The target is a TetR family transcriptional regulator C-terminal domain-containing protein from an unclassified Paenibacillus, and the sequence used may be just one domain of it. The binding site is mostly helical, with aromatic and other nonpolar side chains interspersed with charged ones.

Target sequence: MADDKMNAMVENSSEHFKNMPSAADQIRYMFDRFRQQSLDELRKWLAFHLEFMLYAARQPELTERWNQYASKALLFMQEIMEGGIKTGEFRSDLDIAAASLLFWSVRDGLALQFMLSGEETDYKSMINEMEKKVFRYIIG

Starting design, an 86-residue minibinder: MPMSKEKFKKMIKEMLEAMIDLIKLLLKLIKKNIVPMSFRDEIKDALENGDDDEALEDFRRRFFGFPFPFIDFDDDDLRDLFRRDR

Predicted complex (target, then binder):
Amino acid sequence: MADDKMNAMVENSSEHFKNMPSAADQIRYMFDRFRQQSLDELRKWLAFHLEFMLYAARQPELTERWNQYASKALLFMQEIMEGGIKTGEFRSDLDIAAASLLFWSVRDGLALQFMLSGEETDYKSMINEMEKKVFRYIIG
Amino acid sequence: MPMSKEKFKKMIKEMLEAMIDLIKLLLKLIKKNIVPMSFRDEIKDALENGDDDEALEDFRRRFFGFPFPFIDFDDDDLRDLFRRDR
């Protein structure tokens, strides 16, 4: 990708930032995006993801690239959590590494639970319940 | 204060760079026909020919759909990414 194209994509993505003035809004936005993905799309993604992970486990260079990407996603969530602590939105004793991992683990766990069975409305309802639990944990 | 706009942009760029590196490596392995993934031939055919918007949309949904809820790609971005690796 040309540097000008990448910078434009970064700028377009940053427009969402203005609509998320708080750390809580940023986390809610990510749960909103989870809800926007259909259950059918989730199942396709998970099938790809599972095959990729099995293959990557035997390919060190692919494992390294995945870990580099995954660590950036985890760090991004940690920065959101830290921002919320600094503003007083989230409890001051929050373990940001644990909270960030919890957030991603909820997404992955829901995907596994609904991979082979379950209805769209049950999936969406469970996202709502998990959002409540995550916020309960980070706010206290 | 919440994350600054400049820090947000920097982190998004770093994630995008890491994702592109991962995709480039995966696509190289797919081109060599050594990847035992069930969708390998479908992805390879769609990306090399560039004509099947449905296949590219399916690849985008499978690979990019959920892990990056705040990063928006379109099909031209994916085609440009793949063409640079050819």
């Amino acid at each position: 990708m040309a540097d000008d194209k990448m910078n434009a994509m970064v700028e377009n993505s940053s427009e969402h930032f203005k609509n998320m003035p708080s750390a809580a809004d940023q986390i809610r936005y990510m749960f909103d995006r989870f809800r926007q993905q259909s259950l059918d799309e989730l199942r396709k993604w998970l099938a790809f993801h599972l095959e990729f992970m099995l293959y990557a486990a035997r390919q060190p260079e692919l494992t390294e690239r995945w870990n580099q990407y995954a660590s950036k996603a985890l760090l991004f969530m940690q920065e959101i959590m830290e921002g919320g602590i600094k503003t007083g939105e989230f409890r001051s004793d929050l373990d940001i590494a644990a909270a960030s991992l919890l957030f991603w683990s909820v997404r992955d766990g829901l995907a596994l639970q609904f991979m082979l069975s379950g209805e769209e409305t049950d999936y969406k309802s469970m996202i709502n319940e998990m959002e409540k639990k995550v916020f309960r944990y980070i706010i206290g | 204060m919440p994350m600054s706009k400049e820090k947000f942009k920097k982190m998004i760029k770093e994630m995008l760079e890491a994702m592109i590196d991962l995709i480039k490596l995966l696509l190289k392995l797919i081109k060599k026909n050594i990847v035992p993934m069930s969708f390998r031939d479908e992805i390879k055919d769609a990306l090399e020919n560039g004509d099947d918007d449905e296949a590219l949309e399916d690849f985008r949904r499978r690979f990019f759909g959920f892990p990056f809820p705040f990063i928006d790609f379109d099909d031209d971005d994916l085609r440009d990414l793949f063409r640079r690796d050819r």

All structures here are computed, and every verdict on binding is a prediction from a modeled interface, not a measurement. Each trial mutates the baseline, meaning the best design so far. Target residues are marked as such, and all others belong to the binder.

## Trial 1

What does S38V+R61K+F63D do? In helix 2, S38 hydrogen-bonds to target E51. In helix 3, R61 forms a salt bridge with target E41, and F63 rests against target F48.

Result: The variant is predicted to bind far worse. The hydrogen bond and salt bridge disappear, and D63 only grazes target W45. Replacing an aromatic contact with a charge is a likely cost, though the three effects cannot be separated.

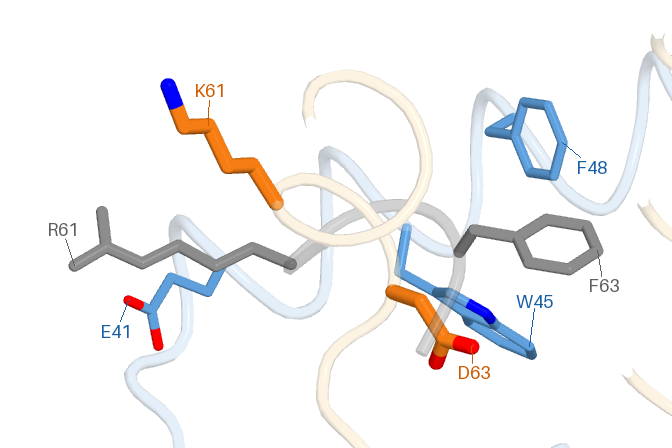
F63D and R61K near target E41, W45 and F48, with old side chains gray, new ones orange and target residues blue. Here and below, any dashes link polar atoms that lie close in one sampled model; the text goes by what most predictions agree on, which may be fewer bonds.

## Trial 2

How does L22R+F63E+F70Y fare? L22 in helix 1 touches target F52, R65 and W66, F63 meets target F48, and loop residue F70 lies against target Y29, M30 and F76.

Result: Predicted binding is far worse. The model cannot place the binder reliably, so the new contacts are unknown. Putting charges into two largely nonpolar contacts is a plausible cause.

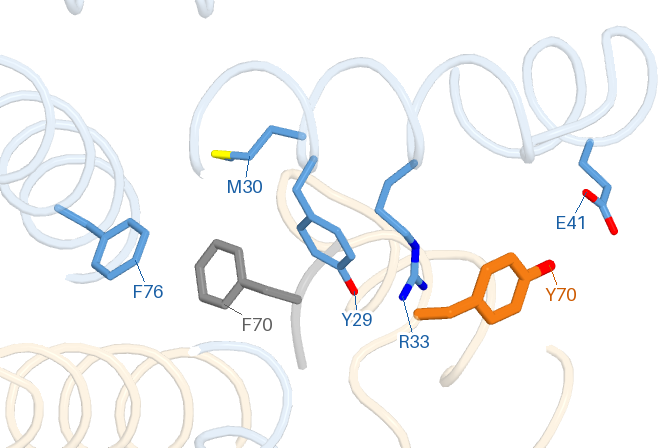
F70Y, overlaid on the baseline's pose, near target Y29, M30, R33 and F76.

## Trial 3

What follows from S38A+F39G+R62T? S38 bonds to target E51, its neighbor F39 touches target F48, and R62 in helix 3 lies along target K44 and F48.

Result: These mutations are predicted to destabilize the complex. A38 keeps only a backbone hydrogen bond, G39 has no lasting contact, and T62 still touches target F48. Losing the F39 ring may matter, and glycine tends to loosen helices.

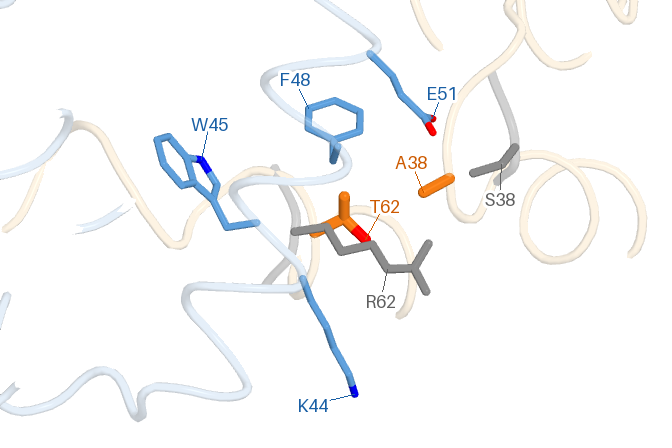
R62T and S38A beside target K44, W45, F48 and E51.

## Trial 4

Does F8L+F68Y change anything? F8 in helix 1 sits among target S14, F17 and F76, while loop residue F68 touches target Y69.

Result: Predicted binding is about the same, so the starting design remains the baseline. L8 keeps the same partners, and Y68 additionally reaches target W104. Leucine seems able to supply the nonpolar contact at position 8.

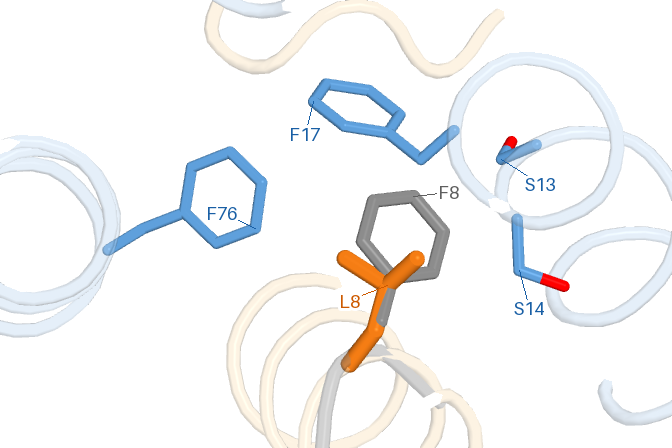
F8L with target S13, S14, F17 and F76.

## Trial 5

What happens with G65L+F66Y in helix 3? G65 has no regular partner, and F66 contacts target F34, Q37 and R107.

Result: The pair is predicted to stabilize the complex and enters the baseline. L65 makes a backbone hydrogen bond with target Q37. Y66 settles against target L42, W45, R107 and A111, hydrogen-bonding to target R107 and D108. The added hydroxyl may help, or leucine may firm up the helix.

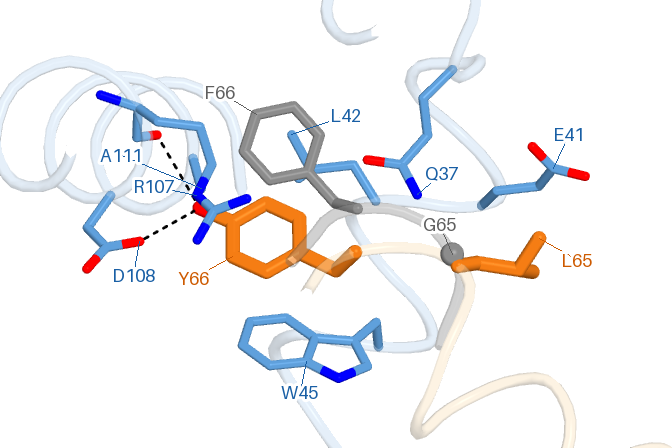
F66Y and G65L among target Q37, L42, W45, R107, D108 and A111.

## Trial 6

How does L16I+I34E compare? L16 in helix 1 touches target M6, and loop residue I34 brushes target Y55.

Result: The complex is predicted to be about as stable as before, and the baseline stays. I16 adds target M9, and E34 makes a backbone hydrogen bond with target Y55, but K13 loses a salt bridge to target D3. Gains and losses may cancel.

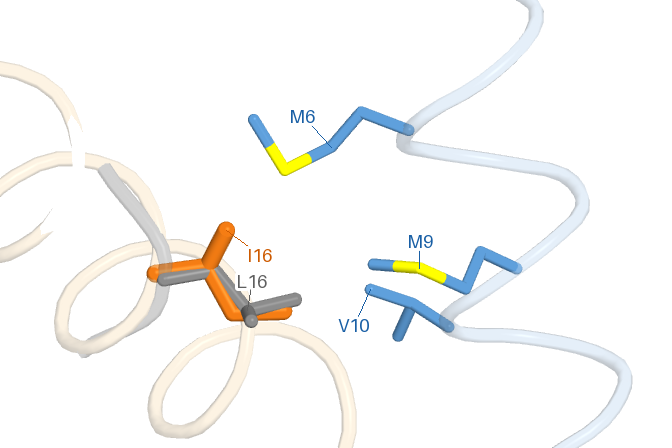
L16I next to target M6, M9 and V10.

## Trial 7

What is the effect of M11L+E14R+F59K? In helix 1, M11 contacts target L75, F76 and E79, and E14 lies against target K72. F59 in helix 3 touches target F48.

Result: Much worse binding is predicted. L11 and R14 keep their partners, while K59 loses hold of target F48. Placing arginine beside a lysine and trading an aromatic contact for a charge could both contribute.

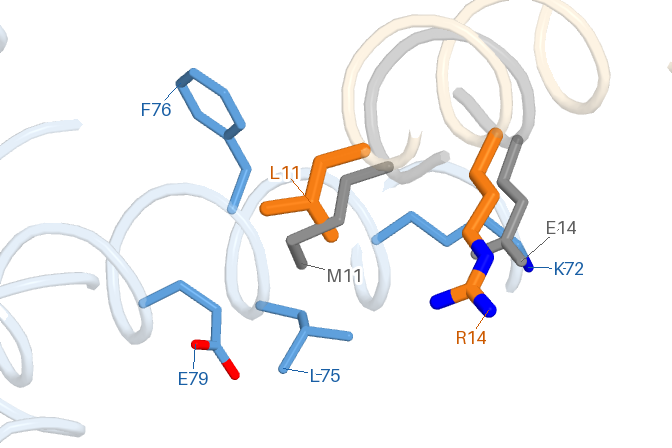
M11L and E14R with target K72, L75, F76 and E79.

## Trial 8

Where does M1S+R62T+Y66A lead? At the chain's start, M1 skims target G83, K86 and T87. R62 now touches target W45 and F48, and Y66 has its contacts around target W45, R107 and D108.

Result: This design is predicted to bind better and becomes the baseline. S1 stays peripheral, and T62 contacts target K44, W45 and F48. A66 retains target W45 and the backbone bond to target R107, while D58 gains a salt bridge to target K44. The tyrosine thus appears dispensable, and R62T, also present in trial 3, is acceptable in this setting.

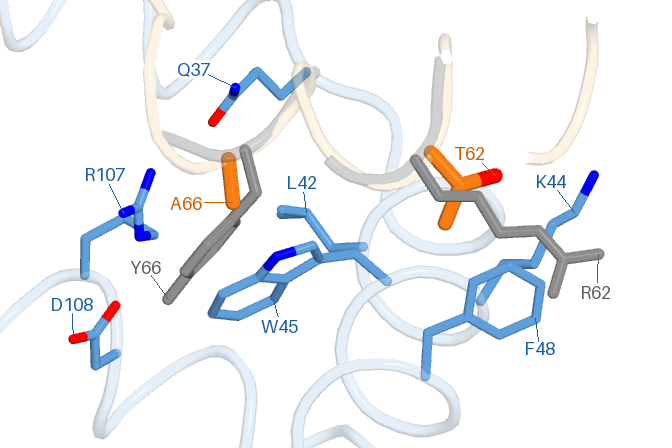
Y66A and R62T near target K44, W45, F48, R107 and D108.

## Trial 9

What about F8L+L25F+A66G? F8 touches target S13, S14, F17 and F76, and L25 in helix 1 meets target E61, L62 and R65. A66 engages target W45 and R107.

Result: The set is predicted to destabilize the complex. L8 and F25 keep most of these partners, but G66 loses the backbone bond and makes only faint contact. Since F8L is tolerated in trial 4, suspicion falls on the flexible glycine or the bulkier F25.

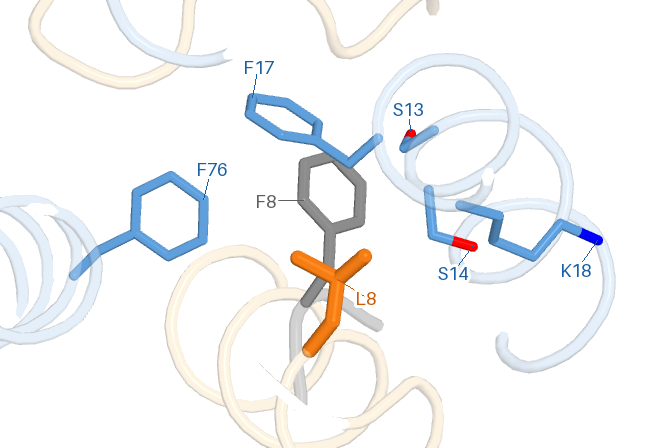
F8L beside target S13, S14, F17, K18 and F76.

## Trial 10

How does the interface respond to M3A+L29I+I71L? Loop residue M3 lies among target F17, F76, E79 and I80, with a backbone bond to target Q26. L29 in helix 1 touches target L62, and loop residue I71 grazes target M9, S13 and R33.

Result: The variant is predicted to bind far worse. A3 holds none of methionine's contacts, I29 adds target Y55, and L71 remains marginal. Vacating the nonpolar patch at position 3 probably explains part of the drop.

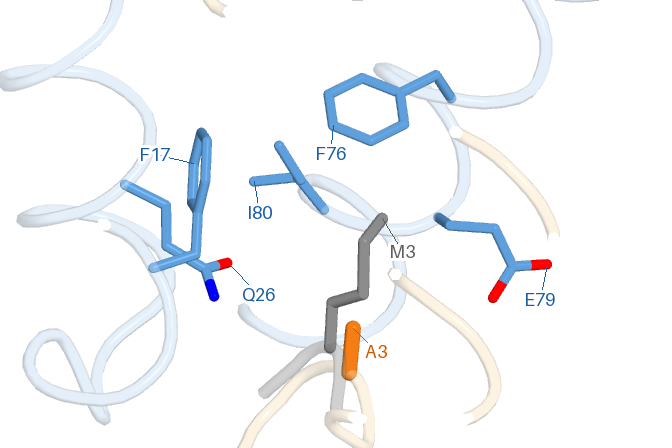
M3A with target F17, Q26, F76, E79 and I80.

## Trial 11

What does P67Y+F70M+D77Y bring? P67 at the end of helix 3 touches target W45 and Y69, and F70 meets target M30 and F76. D77 in helix 4 contacts target M9 and forms a salt bridge with target K5.

Result: Better binding is predicted, and all three mutations join the baseline. Y67 nestles among target W45, H49, W66 and Y69, adding hydrogen bonds to the first two. M70 keeps the same partners, and Y77 gives up the salt bridge but adds target M6. Tyrosine's ring and hydroxyl seem well suited to the aromatic cluster around position 67, though its share of the gain is not isolated.

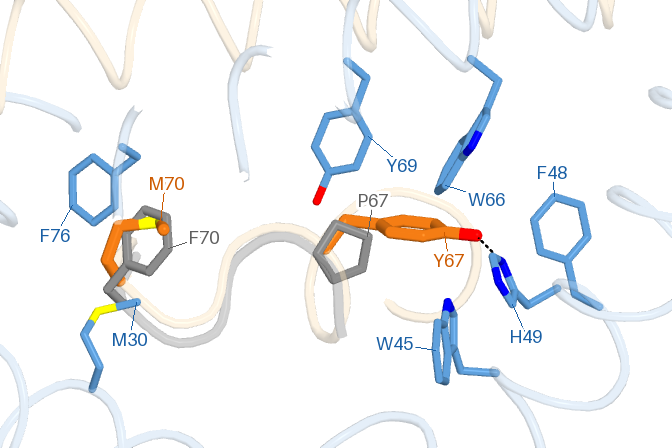
P67Y and F70M among target M30, W45, H49, W66, Y69 and F76.

## Trial 12

How does I34E+E42D+D80S turn out? I34 has a backbone bond to target Y55, E42 in helix 2 has no consistent partner, and D80 in helix 4 touches target K5.

Result: It is predicted to bind worse. Contacts at positions 34 and 42 are unchanged, while S80 only brushes target A2 and K5. Removing a negative charge near that lysine may be the cost.

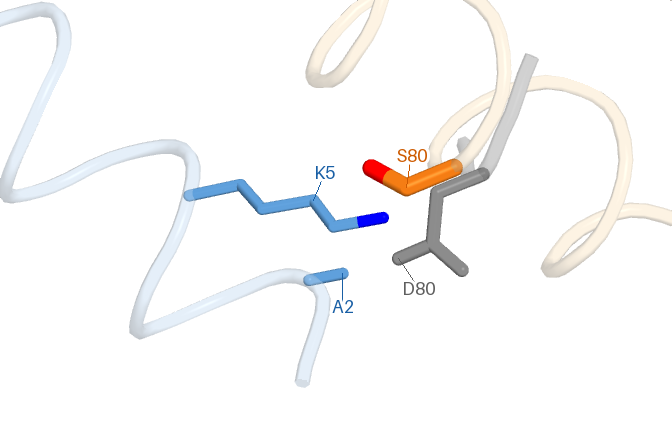
D80S near target A2 and K5.

## Trial 13

What comes of M3Y+L25D+M70I? M3 occupies the patch around target F17, F76 and I80. L25 touches target E61 and L62, and M70 meets target M30 and F76.

Result: The combination is predicted to destabilize the complex greatly. Y3 engages only target E79, and D25 exchanges its contacts for a salt bridge to target R65. I70 adds target F17 and a backbone bond to target S13. The new polar bonds apparently cannot repay the lost nonpolar contact.

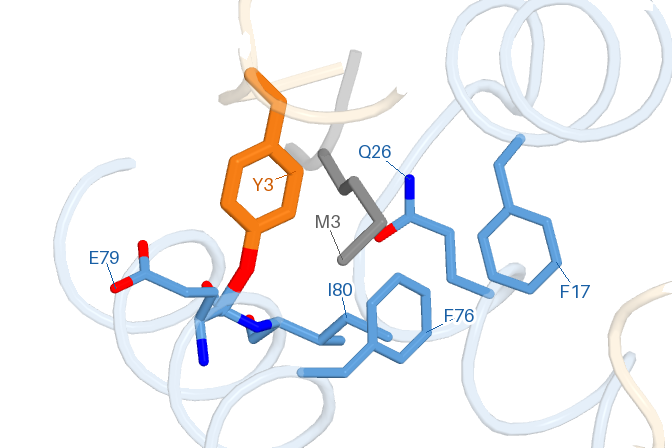
M3Y beside target F17, Q26, F76, E79 and I80.

## Trial 14

What difference does K9R+K13R+L29I make in helix 1? K9 touches target V10 and S14 and pairs with target E11. K13 touches target V10 and hydrogen-bonds to target N7, and L29 meets target L62.

Result: Predicted binding is far worse. Both arginines keep the polar partners, and I29 again adds target Y55, so local contacts do not explain the drop. Farther away, M3 loses target F17 and Q26.

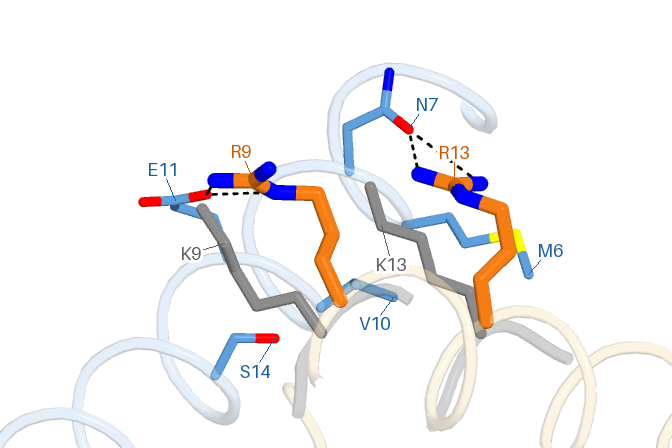
K9R and K13R with target M6, N7, V10, E11 and S14.

## Trial 15

How does K9R+F63L+D72A perform? K9 pairs with target E11, and F63 touches target F48. Loop residue D72 hydrogen-bonds to target S13 and H16 and forms a salt bridge with target R33.

Result: A large destabilization of the complex is predicted. R9 loses its salt bridge this time, L63 still touches target F48, and A72 keeps only the backbone bond to target S13. Losing the aspartate's polar network is a plausible cause, but K9R is also shared with trial 14.

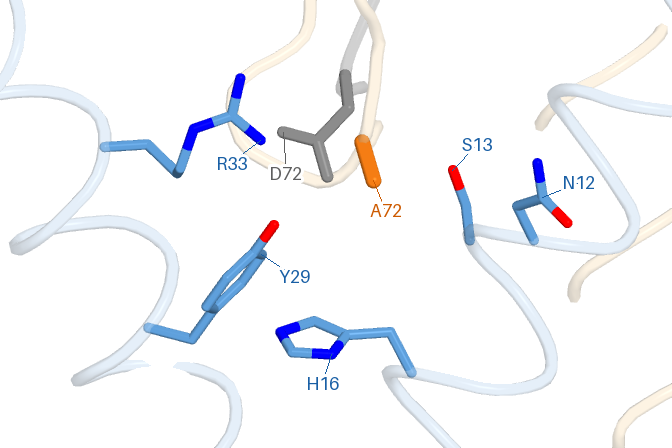
D72A near target S13, H16, Y29 and R33.

## Trial 16

What does P2L+L22E+D80E change? Loop residue P2 rests on target P21 and S22, L22 on target F52, R65 and W66, and D80 on target K5.

Result: This variant is predicted to bind worse. L2 contacts target S22, A23 and G83, while neighboring M3 loses target F17, Q26 and I80. E22 gains a salt bridge to target R65 but leaves target W66, and E80 disengages. Reduced nonpolar contact may again outweigh a new charge pair.

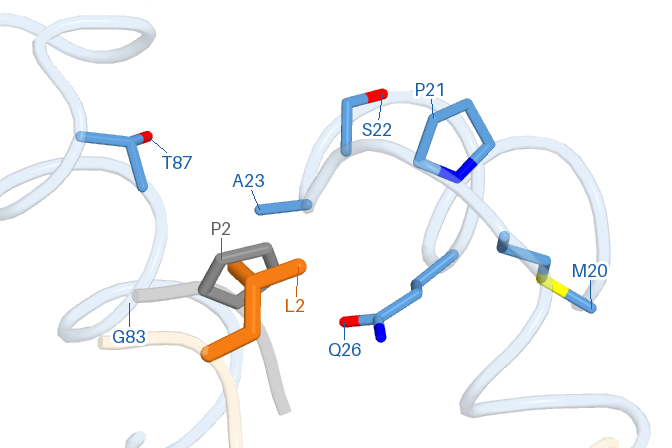
P2L with target P21, S22, A23, Q26 and G83.

## Trial 17

What is the outcome of S38A+I71V? S38 hydrogen-bonds to target E51, and I71 touches target M9, with a backbone bond to target R33.

Result: The pair is predicted to destabilize the complex. V71 preserves both interactions, whereas A38 scarcely reaches target E51. The missing hydroxyl is the likelier cause, consistent with trials 1 and 3.

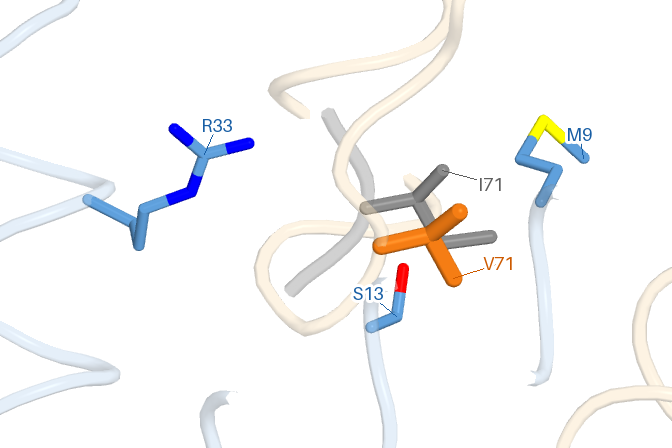
I71V beside target M9, S13 and R33.

## What does this target want from a binder?

The best design comes from trial 11. It carries M1S+R62T+G65L+F66A+P67Y+F70M+D77Y and is predicted to bind far better than the start, with a confidently modeled interface.

Final sequence: SPMSKEKFKKMIKEMLEAMIDLIKLLLKLIKKNIVPMSFRDEIKDALENGDDDEALEDFRRTFFLAYFPMIDFDDDYLRDLFRRDR

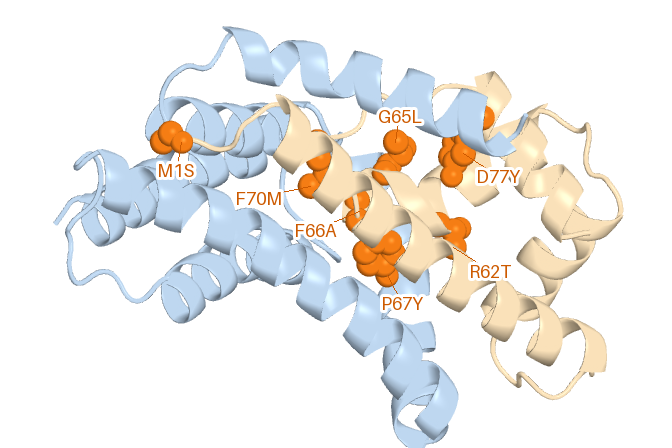
The whole final complex, with the target pale blue, the binder pale orange and side chains that differ from the start as orange spheres.

The predictions favor a broad nonpolar interface, although mutations are always tried in groups, so individual preferences are inferences. Methionine at position 3, phenylalanine or leucine at 8, and M11, M15 and M70 surround target F76. Leucines at 22, 25 and 29 cover the region of target F52, L62 and W66, while F39 and F63 meet target F48. At the end of helix 3, the favored combination is leucine at 65, a small alanine at 66 and tyrosine at 67, reaching target W45 and H49. Y77 covers target M6 and M9.

The favored polar groups are a serine hydroxyl at 38 for target E51, aspartate at 72 for target H16 and R33, lysine at 9 for target E11, and aspartate at 80 near target K5.

The predictions argue against charges at 22, 25, 59 and 63, glycine at 39 or 66, and changes that dislodge M3. Even conservative swaps such as K9R and L29I deserve caution, since they appear only in designs predicted to bind far worse.